# Side-chain swaps at a minibinder's interface with MsrB

Target, peptide methionine sulfoxide reductase MsrB: MAQNKIEKSEEDWKSVLTPEQYHVLRQKGTERPFSGNLYYNKEKGIYTCAACGQELFSSDTKFESGTGWPSFYDVISSDRVRLHEDNSYFMKRIEVVCSRCGSHLGHVFEDGPEPTGQRYCINSVSLGFTKEEDTGKEKE

Starting design, a 73-residue minibinder: SRKALLEALEELRNNLFMQQGAEGFDFEKLSSPEAVYKAMKKFAKKNPGLSKKKKEALKNLMDFAKFLMKELQ

In silico complex, binder last:
């Protein structure tokens, strides 16, 4: 938790997020499988938190999981997410949240591919996307 | 409440796909806890080579489905 946090009231979040984004990012909802645009996205670039814009995942770690949600075998950097135990619904899962704004992203599992063995199963609604050519030489 | 139990059913369906993948299932046909339970039993019979971790996850999901069958009649 060494990152500068963004704090807004839930009323403020509702004003800047779509109802579906608010439901998933702030109320820990799950989008329906195969419903999100970014599940099918194969472009190179960076996936960001849809609520606060923090860079979270690289397209280089994205893979086809067959689950219906965007899947990544690694985060861009370990400090970009926080992990919480989730023991709801007869299940033991690990929730993944954005470290900057605390928004719900999805869950991580240990059934992923090499090199990490991890599978970050992330709601497409929780993500924005910046194409590689838009992230390149225009950064400081 | 019944609303909470129906939300839990939605979570059961999502978690089946999330943990076992979508192949072999039709999300729209999984409209009751009984339907989900039957689909999971059939899936287990068709896939005897599931990892220990996936088998345990599937067992937990079947227990969840049985709980909902009792609560939703």
């Amino acid at each position: 938790m060494a990152q500068n946090k963004i704090e807004k009231s839930e009323e403020d979040w509702k004003s800047v997020l779509t109802p579906e984004q608010y439901h998933v990012l702030r109320q820990k909802g799950t989008e329906r499988p195969f419903s999100g645009n970014l599940y099918y996205n194969k472009e190179k670039g960076i996936y960001t938190c849809a609520a606060c814009g923090q860079e979270l995942f690289s397209s280089d770690t994205k893979f086809e999981s067959g689950t219906g949600w965007p899947s990544f075998y690694d985060v861009i950097s370990s400090d970009r997410v926080r992990l919480h135990e989730d023991n709801s619904y007869f299940m033991k899962r690990i929730e993944v949240v954005c470290s900057r704004c605390g928004s719900h992203l999805g869950h991580v599992f240990e059934d992923g591919p090499e090199p990490t063995g991890q599978r970050y199963c992330i709601n497409s609604v929780s993500l924005g996307f910046t194409k590689e050519e838009d992230t390149g030489k225009e950064k400081e | 409440s019944r609303k909470a139990l129906l939300e839990a059913l939605e979570e059961l369906r999502n978690n089946l796909f999330m943990q076992q993948g979508a192949e072999g299932f039709d999300f729209e046909k999984l409209s009751s806890p009984e339907a989900v339970y039957k689909a999971m039993k059939k899936f287990a019979k068709k896939n005897p080579g599931l990892s220990k971790k996936k088998k345990e996850a599937l067992k937990n999901l079947m227990d969840f489905a049985k709980f909902l069958m009792k609560e939703l009649q």

The site on MsrB consisted largely of loops. Target residues P33, F34 and W69 offered nonpolar surface near T30, R32, G66 and T67, while another loop presented Y89, F90 and M91. The target's strands contributed R93, F109 and R119. The binder met this surface with helix 1, the loop following it, and helix 3.

Every structure and effect described here came from computational prediction, and binding was never measured. In each trial, a script made swaps in the best design so far, called the reference, and the variant was compared with that design.

## Helix 1, the adjoining loop and helix 3

Trial 1 combined F17→I and K54→N. Binder F17, in helix 1, rested against target P33, F34 and W69, while K54, in helix 3, only grazed target D111. The pair was predicted to impair binding severely. The variant could not be placed reliably on the target, so there were no contacts to explain the loss or to assign it to either swap.

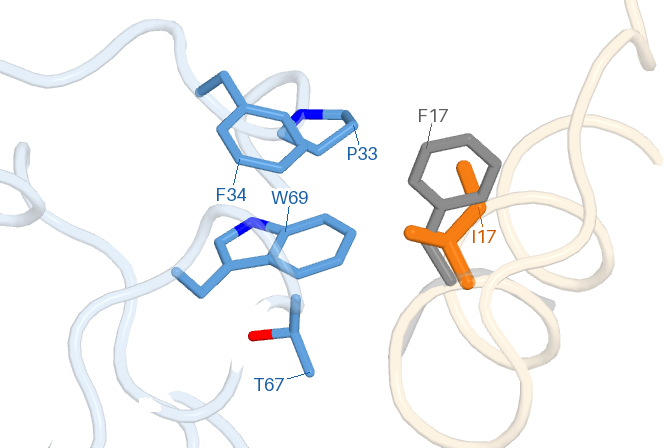
F17→I near target P33, F34, T67 and W69, with the old side chain in gray, the new one in orange and target residues in blue. Throughout, dashed lines are the polar contacts of just the one model drawn; the discussion ignores those that don't recur across predictions.

Trial 2 made M18→Y and A22→H. Binder M18 lay against target W69 and F109, and its backbone hydrogen-bonded to target R119. In the binder's loop, A22 touched target F34 and shared a backbone-to-backbone hydrogen bond with target G66. The variant was predicted to bind far worse, and no dependable bound arrangement emerged. Rigid rings may have been hard to fit where a flexible chain and a methyl group had been.

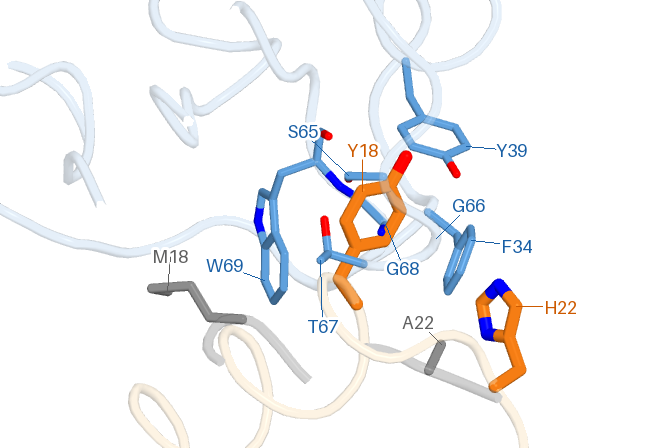
M18→Y and A22→H overlaid on the reference pose, with target F34, G66, T67 and W69.

Trial 3 paired F17→R with F67→M. Binder F17 covered target P33, F34 and W69, and binder F67, in helix 3, leaned on target F90. These swaps were predicted to diminish binding. R17 kept target P33 and W69 and exchanged F34 for T67, while M67 still reached target F90. Binder K53 gained a salt bridge to target E110, but binder A8, N14 and A22 lost their packing against target Y89, T30 and F34, respectively. A charged group on a largely nonpolar patch may have unsettled helix 1.

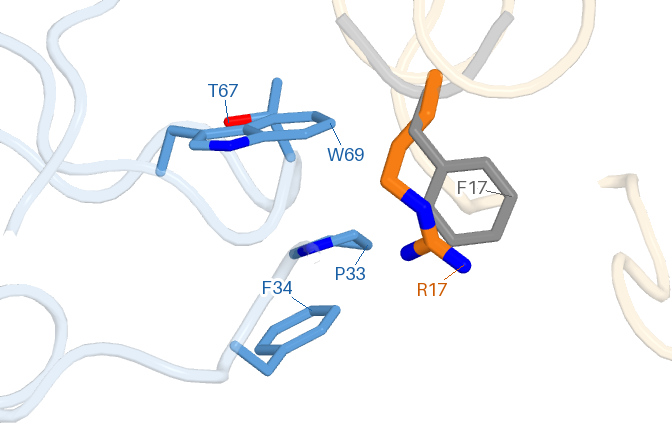
F17→R with target P33, F34, T67 and W69.

Trial 4 altered helix 3 with N60→F and F64→V. Binder N60 had only marginal contact with target F90, whereas F64 spanned target Y89, F90 and M91. The combination was predicted to be very harmful, and the binder's position became uncertain. Valine, short and less suited to helices, may have covered this target loop poorly, or the added ring at 60 may have crowded it.

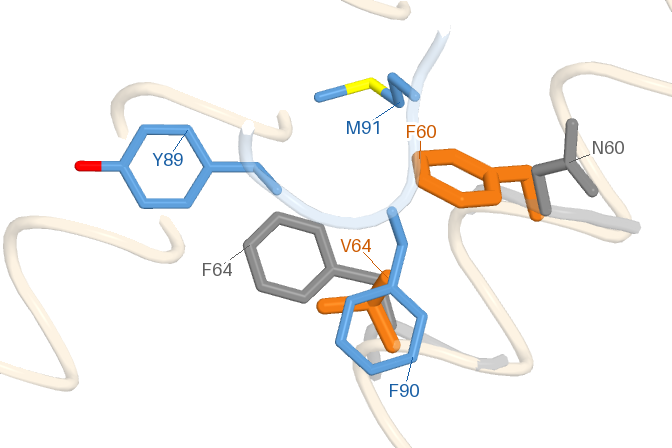
F64→V and N60→F overlaid on the reference pose, with target Y89, F90 and M91.

Trial 5 introduced F17→H and G21→H. Binder F17 sat on target P33, F34 and W69, and loop residue G21 brushed target G66 and T67. The swaps were predicted to diminish binding sharply, and they left no trustworthy pose. Histidine may have been too polar at 17 or too bulky in place of glycine, although neither idea could be checked against contacts.

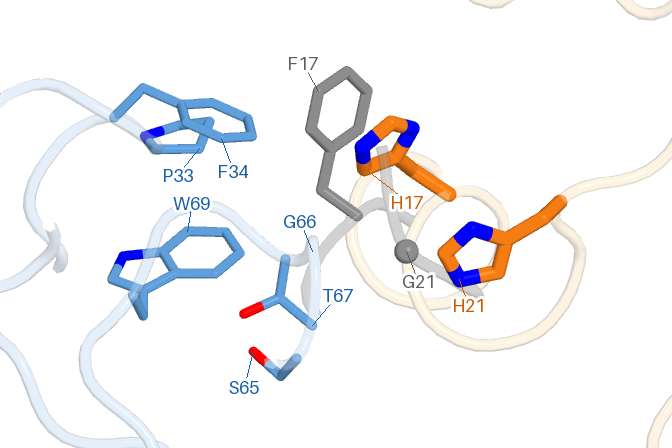
F17→H and G21→H with target P33, F34, G66, T67 and W69.

## The polar and nonpolar contacts of helix 1

Trial 6 made N14→F and K53→E. Binder N14 lay against target T30 and W69, and K53 was just within reach of target E110. The swaps were predicted to be harmless but of no benefit, and the starting design remained the reference. F14 retained the old contacts and added target P33, while E53 had no lasting partner. The site evidently had room for a ring at 14, but the added packing brought no net gain in this pairing.

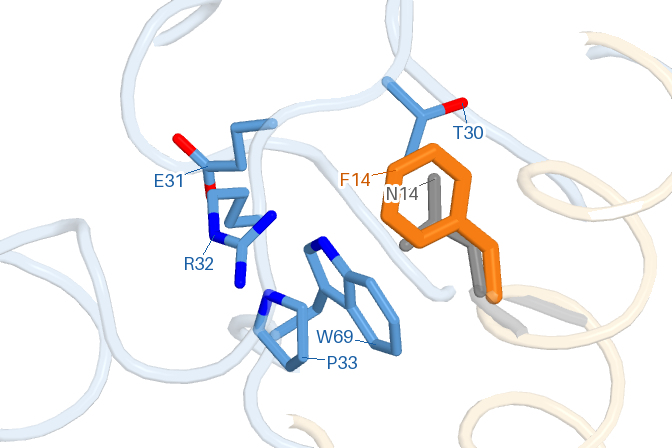
N14→F with target T30, R32, P33 and W69.

Trial 7 combined N15→Q and F27→Y. Binder N15 contacted target M91 and R93, hydrogen-bonding to the latter, and loop residue F27 rested on target R32 and P33. The pair was predicted to improve binding, and both swaps entered the reference. Q15 and Y27 preserved their predecessors' contacts, and binder E11 gained a salt bridge to target R93. The longer glutamine may have held that arginine in a better position to meet E11, though the tyrosine could also have contributed.

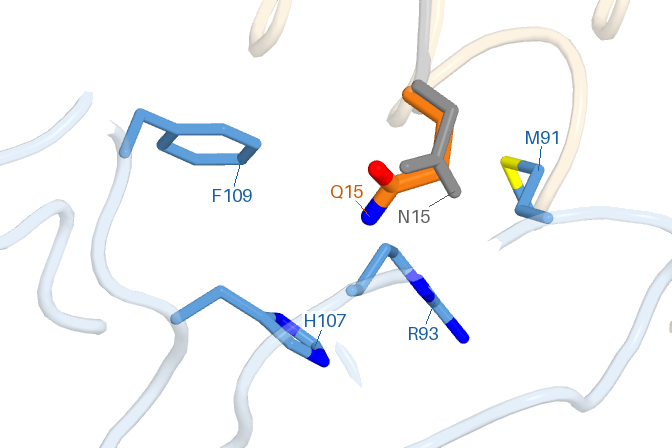
N15→Q with target M91, R93, H107 and F109.

Trial 8 brought F17→A and A22→S. Binder F17 contacted target P33, F34 and W69, while A22 touched target F34 and bonded to the backbone of target G66. The variant was predicted to bind much worse. S22 kept those contacts and added a hydrogen bond to the target's T67 backbone. However, A17 reached only target W69, and binder Y27 lost target P33. Uncovering the proline probably cost more than the new bond returned.

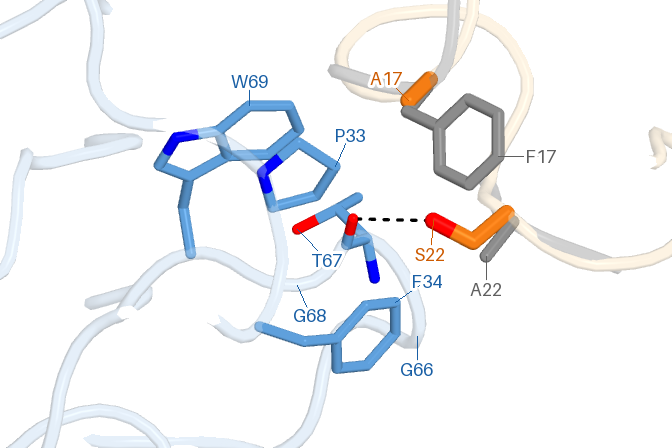
A22→S and F17→A with target P33, F34, G66, T67 and W69.

Trial 9 paired F17→I with N60→S. Binder F17 again lay on target P33, F34 and W69, and N60 skimmed target F90. These swaps were predicted to boost binding and were carried forward. I17 packed against target P33, T67 and W69, S60 remained peripheral, and binder N14 gained a hydrogen bond to the target's T30 backbone. A compact hydrophobe may have let helix 1 seat more favorably. Since F17→I had also featured in the large loss of trial 1, the outcome apparently depended on the accompanying swap or on the Q15/Y27 background.

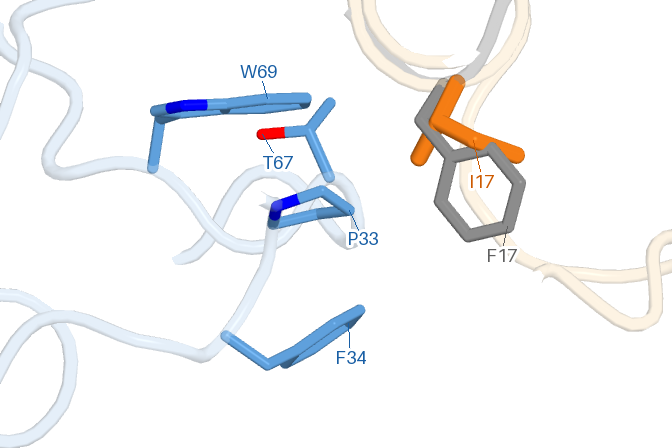
F17→I with target P33, F34, T67 and W69.

## Around target T30, R32 and R93

Trial 10 made E11→D and G21→L. In helix 1, binder E11 hydrogen-bonded to target T30, lay against Y89 and formed the salt bridge to R93. Binder G21 lightly touched target G66 and T67. The pair was predicted to impair binding greatly. D11 contacted and hydrogen-bonded to target Y89 alone, and L21 found no steady partner. Binder Q20 gained packing on target T67 and R119, and binder S60 bonded to the target's F90 backbone, but N14 lost its bond to target T30 and A22 let go of target F34 and G66. Aspartate was probably too short to span glutamate's partners, and leucine may have displaced the loop.

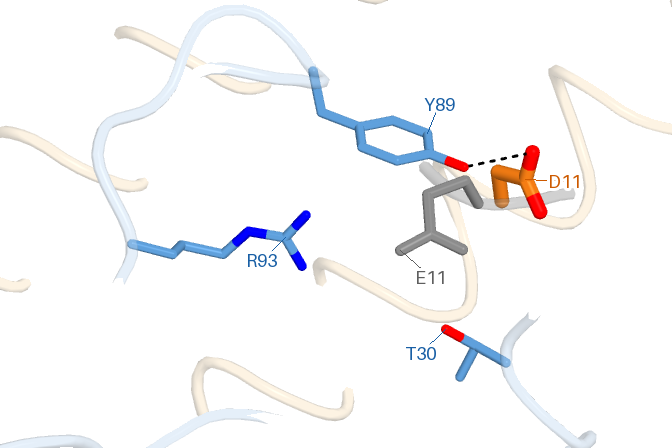
E11→D with target T30, Y89 and R93.

Trial 11 combined Q15→S and F67→Y. Binder Q15 lay along target M91 and R93 and hydrogen-bonded to the arginine, while binder F67 touched target F90. Predicted binding was about unchanged, and the reference was kept. S15 preserved the hydrogen bond and the contact with target M91 but no longer packed against R93, and Y67 stayed on target F90. Binder E10 lost a salt bridge to target R32, N14 its bond to target T30, and F64 its contact with target M91. The contacts did not explain why these losses cost so little.

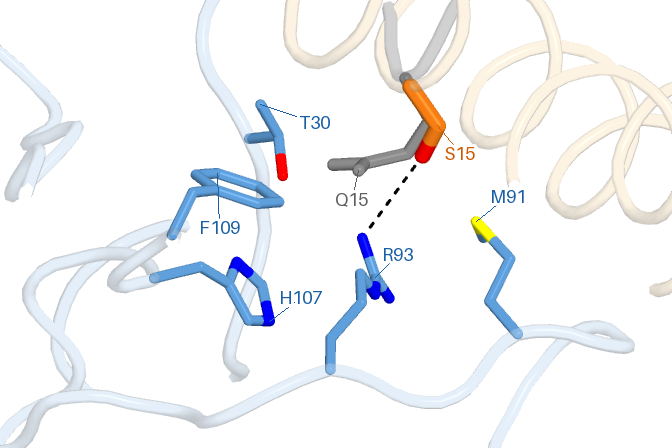
Q15→S with target T30, M91, R93 and F109.

Trial 12 introduced R13→K and I17→F in helix 1. Binder R13 sat near the like charge of target R32, and I17 contacted target P33, T67 and W69. The variant was predicted to bind worse. K13 made no persistent contact, and F17 returned to target P33, F34 and W69. Together with trial 9, this suggested that isoleucine suited this background better, although an effect of the lysine could not be excluded.

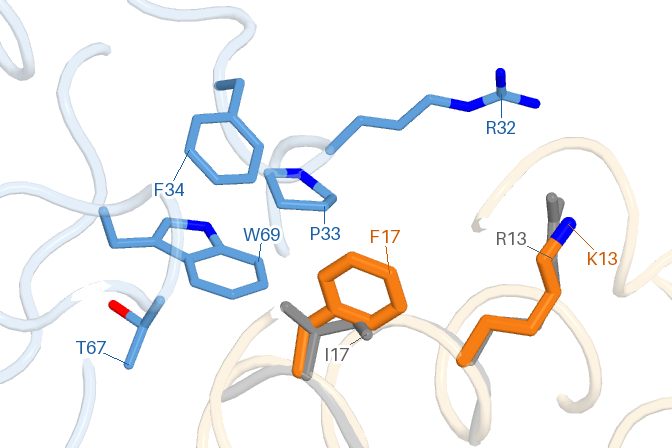
I17→F and R13→K with target R32, P33, F34, T67 and W69.

Trial 13 made E11→M and F64→D. Binder E11 engaged target T30, Y89 and R93, and F64 covered target Y89, F90 and M91. The swaps were predicted to be highly harmful. M11 touched only target S88, and D64 only target F90. Binder E10, N14 and I17 also lost their respective links to target R32, the T30 backbone and P33. Both swaps looked mismatched, as one removed a charge facing an arginine and the other put a charge against hydrophobic side chains.

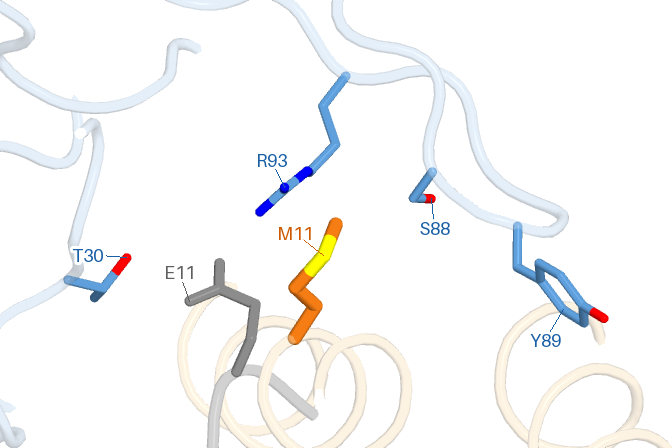
E11→M with target T30, S88, Y89 and R93.

Trial 14 paired E10→M in helix 1 with E28→K in the loop. Binder E10 formed a salt bridge with target R32, which binder E28 touched only lightly. The pair was predicted to diminish binding greatly. Neither new residue held a steady target contact, and binder N14 lost its bond to the target's T30 backbone. Removing both acids and adding a lysine probably made this region less welcoming to the target's arginine.

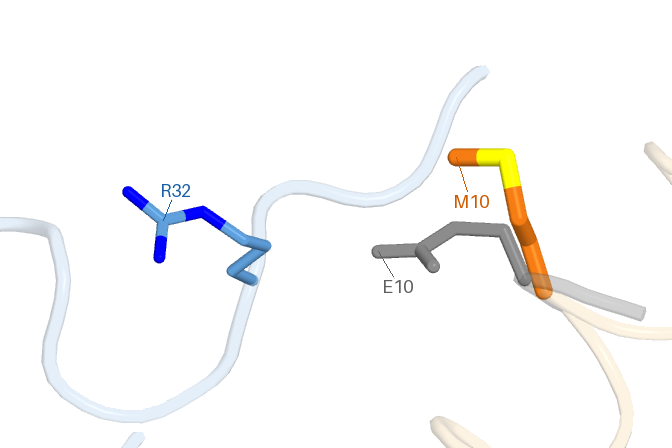
E10→M with target R32.

Trial 15 made Q15→F and S60→N. Binder Q15 contacted target M91 and R93, with a hydrogen bond to R93, and S60 grazed target F90. The swaps were predicted to impair binding. F15 packed against target M91, R93 and F109 without the hydrogen bond, and N60 remained marginal. Binder M18 gained contact with target T30, but binder E11 and N14 lost their hydrogen bonds to it, and E10 lost its bridge to target R32. The added packing seemingly did not repay the lost polar interactions.

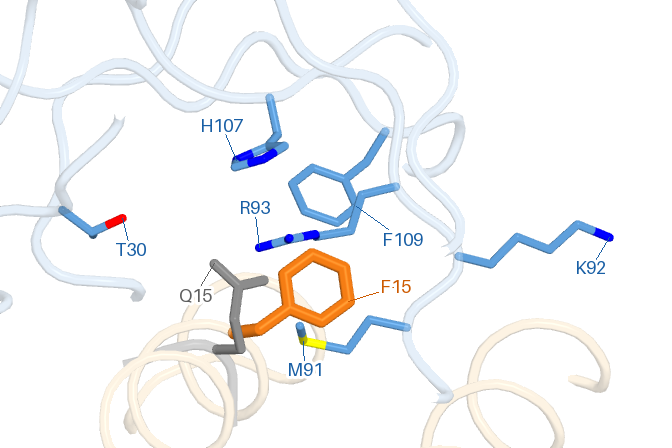
Q15→F with target T30, M91, R93 and F109.

## The target's Y89–M91 loop and neighboring contacts

Trial 16 combined L6→E and F64→L. Binder L6, in helix 1, had no stable target contact, whereas F64 lay across target Y89, F90 and M91. The variant was predicted to bind better and became the reference. E6 likewise had no steady partner, and L64 kept target Y89 and F90 but gave up M91. Leucine, unlike the valine and aspartate tried there, is both hydrophobic and helix-favoring, which may have helped. The contacts alone did not explain the gain, and E6 may have shared in it.

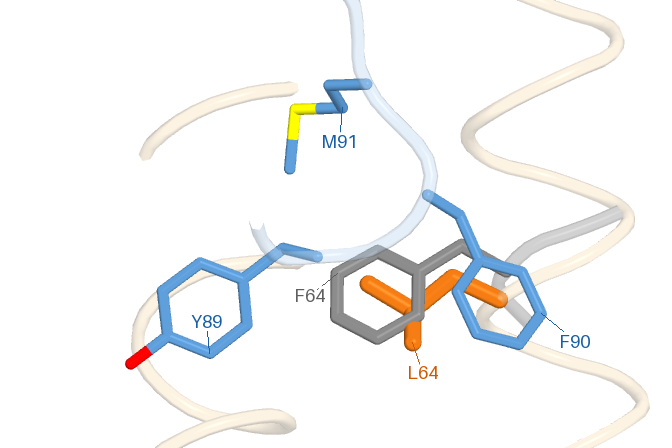
F64→L with target Y89, F90 and M91.

Trial 17 introduced A8→S and N14→E in helix 1. Binder A8 touched target Y89, while N14 lay against target T30 and W69 and hydrogen-bonded to the T30 backbone. The pair was predicted to impair binding severely, and no reliable complex emerged. Because phenylalanine had been tolerated at 14, glutamate's charge was a likelier problem than its size. The more polar serine may also have suited target Y89 poorly.

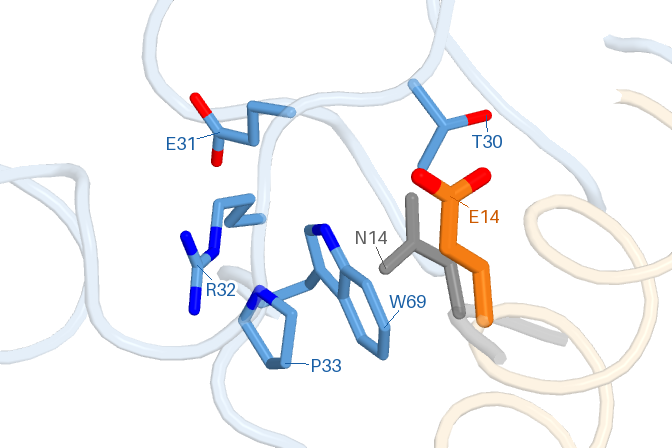
N14→E with target T30, E31, R32, P33 and W69.

Trial 18 made E11→T and A22→R. Binder E11 linked target T30, Y89 and R93, and A22 met target F34 and the G66 backbone. The variant was predicted to bind far worse. T11 retained only target Y89, and R22 touched target F34 without the backbone bond. Binder I17 also lost target P33, and Y27 lost target R32. Threonine lacked glutamate's reach and charge, and the bulky arginine may have shifted the loop.

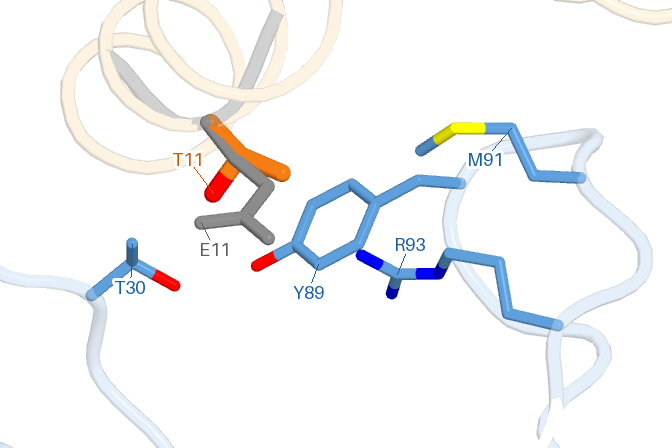
E11→T with target T30, Y89, M91 and R93.

## The interface as a whole

The best design was the variant from trial 16, which carried L6→E, N15→Q, F17→I, F27→Y, N60→S and F64→L and was predicted to bind far better than the start.

Final sequence: SRKALEEALEELRNQLIMQQGAEGFDYEKLSSPEAVYKAMKKFAKKNPGLSKKKKEALKSLMDLAKFLMKELQ

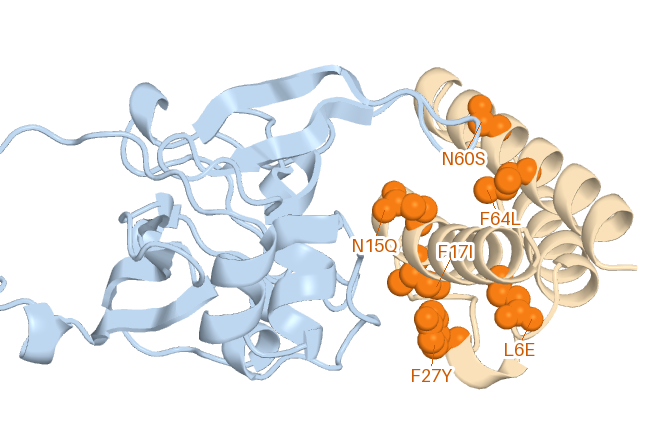
The final complex, with the target in pale blue, the binder in pale orange and side chains that differ from the start as orange spheres.

Because swaps came in pairs, preferences at single positions remained inferences. In binder helix 1, the predictions favored glutamate at 11 to reach target T30 and R93, a hydrogen-bonding residue such as glutamine at 15, and an uncharged residue at 14. They favored hydrophobic cover for target P33, W69 and F109, supplied by binder I17 and M18, along with acidic residues near target R32. In the binder's loop, the favored design kept G21 and A22 small, preserving the backbone bond to target G66, and placed an aromatic ring at 27 against target R32 and P33. In helix 3, it set hydrophobic L61, L64 and F67 against the target's Y89–M91 loop, and K54 formed a salt bridge with target D111.

The predictions disfavored variants that shortened or neutralized binder E11, removed the acids facing target R32, or put bulky residues at binder positions 21 and 22. They also went against designs with a very small or polar residue at 17, tyrosine at 18, phenylalanine at 15, valine at 64, or a negative charge at 14 or 64.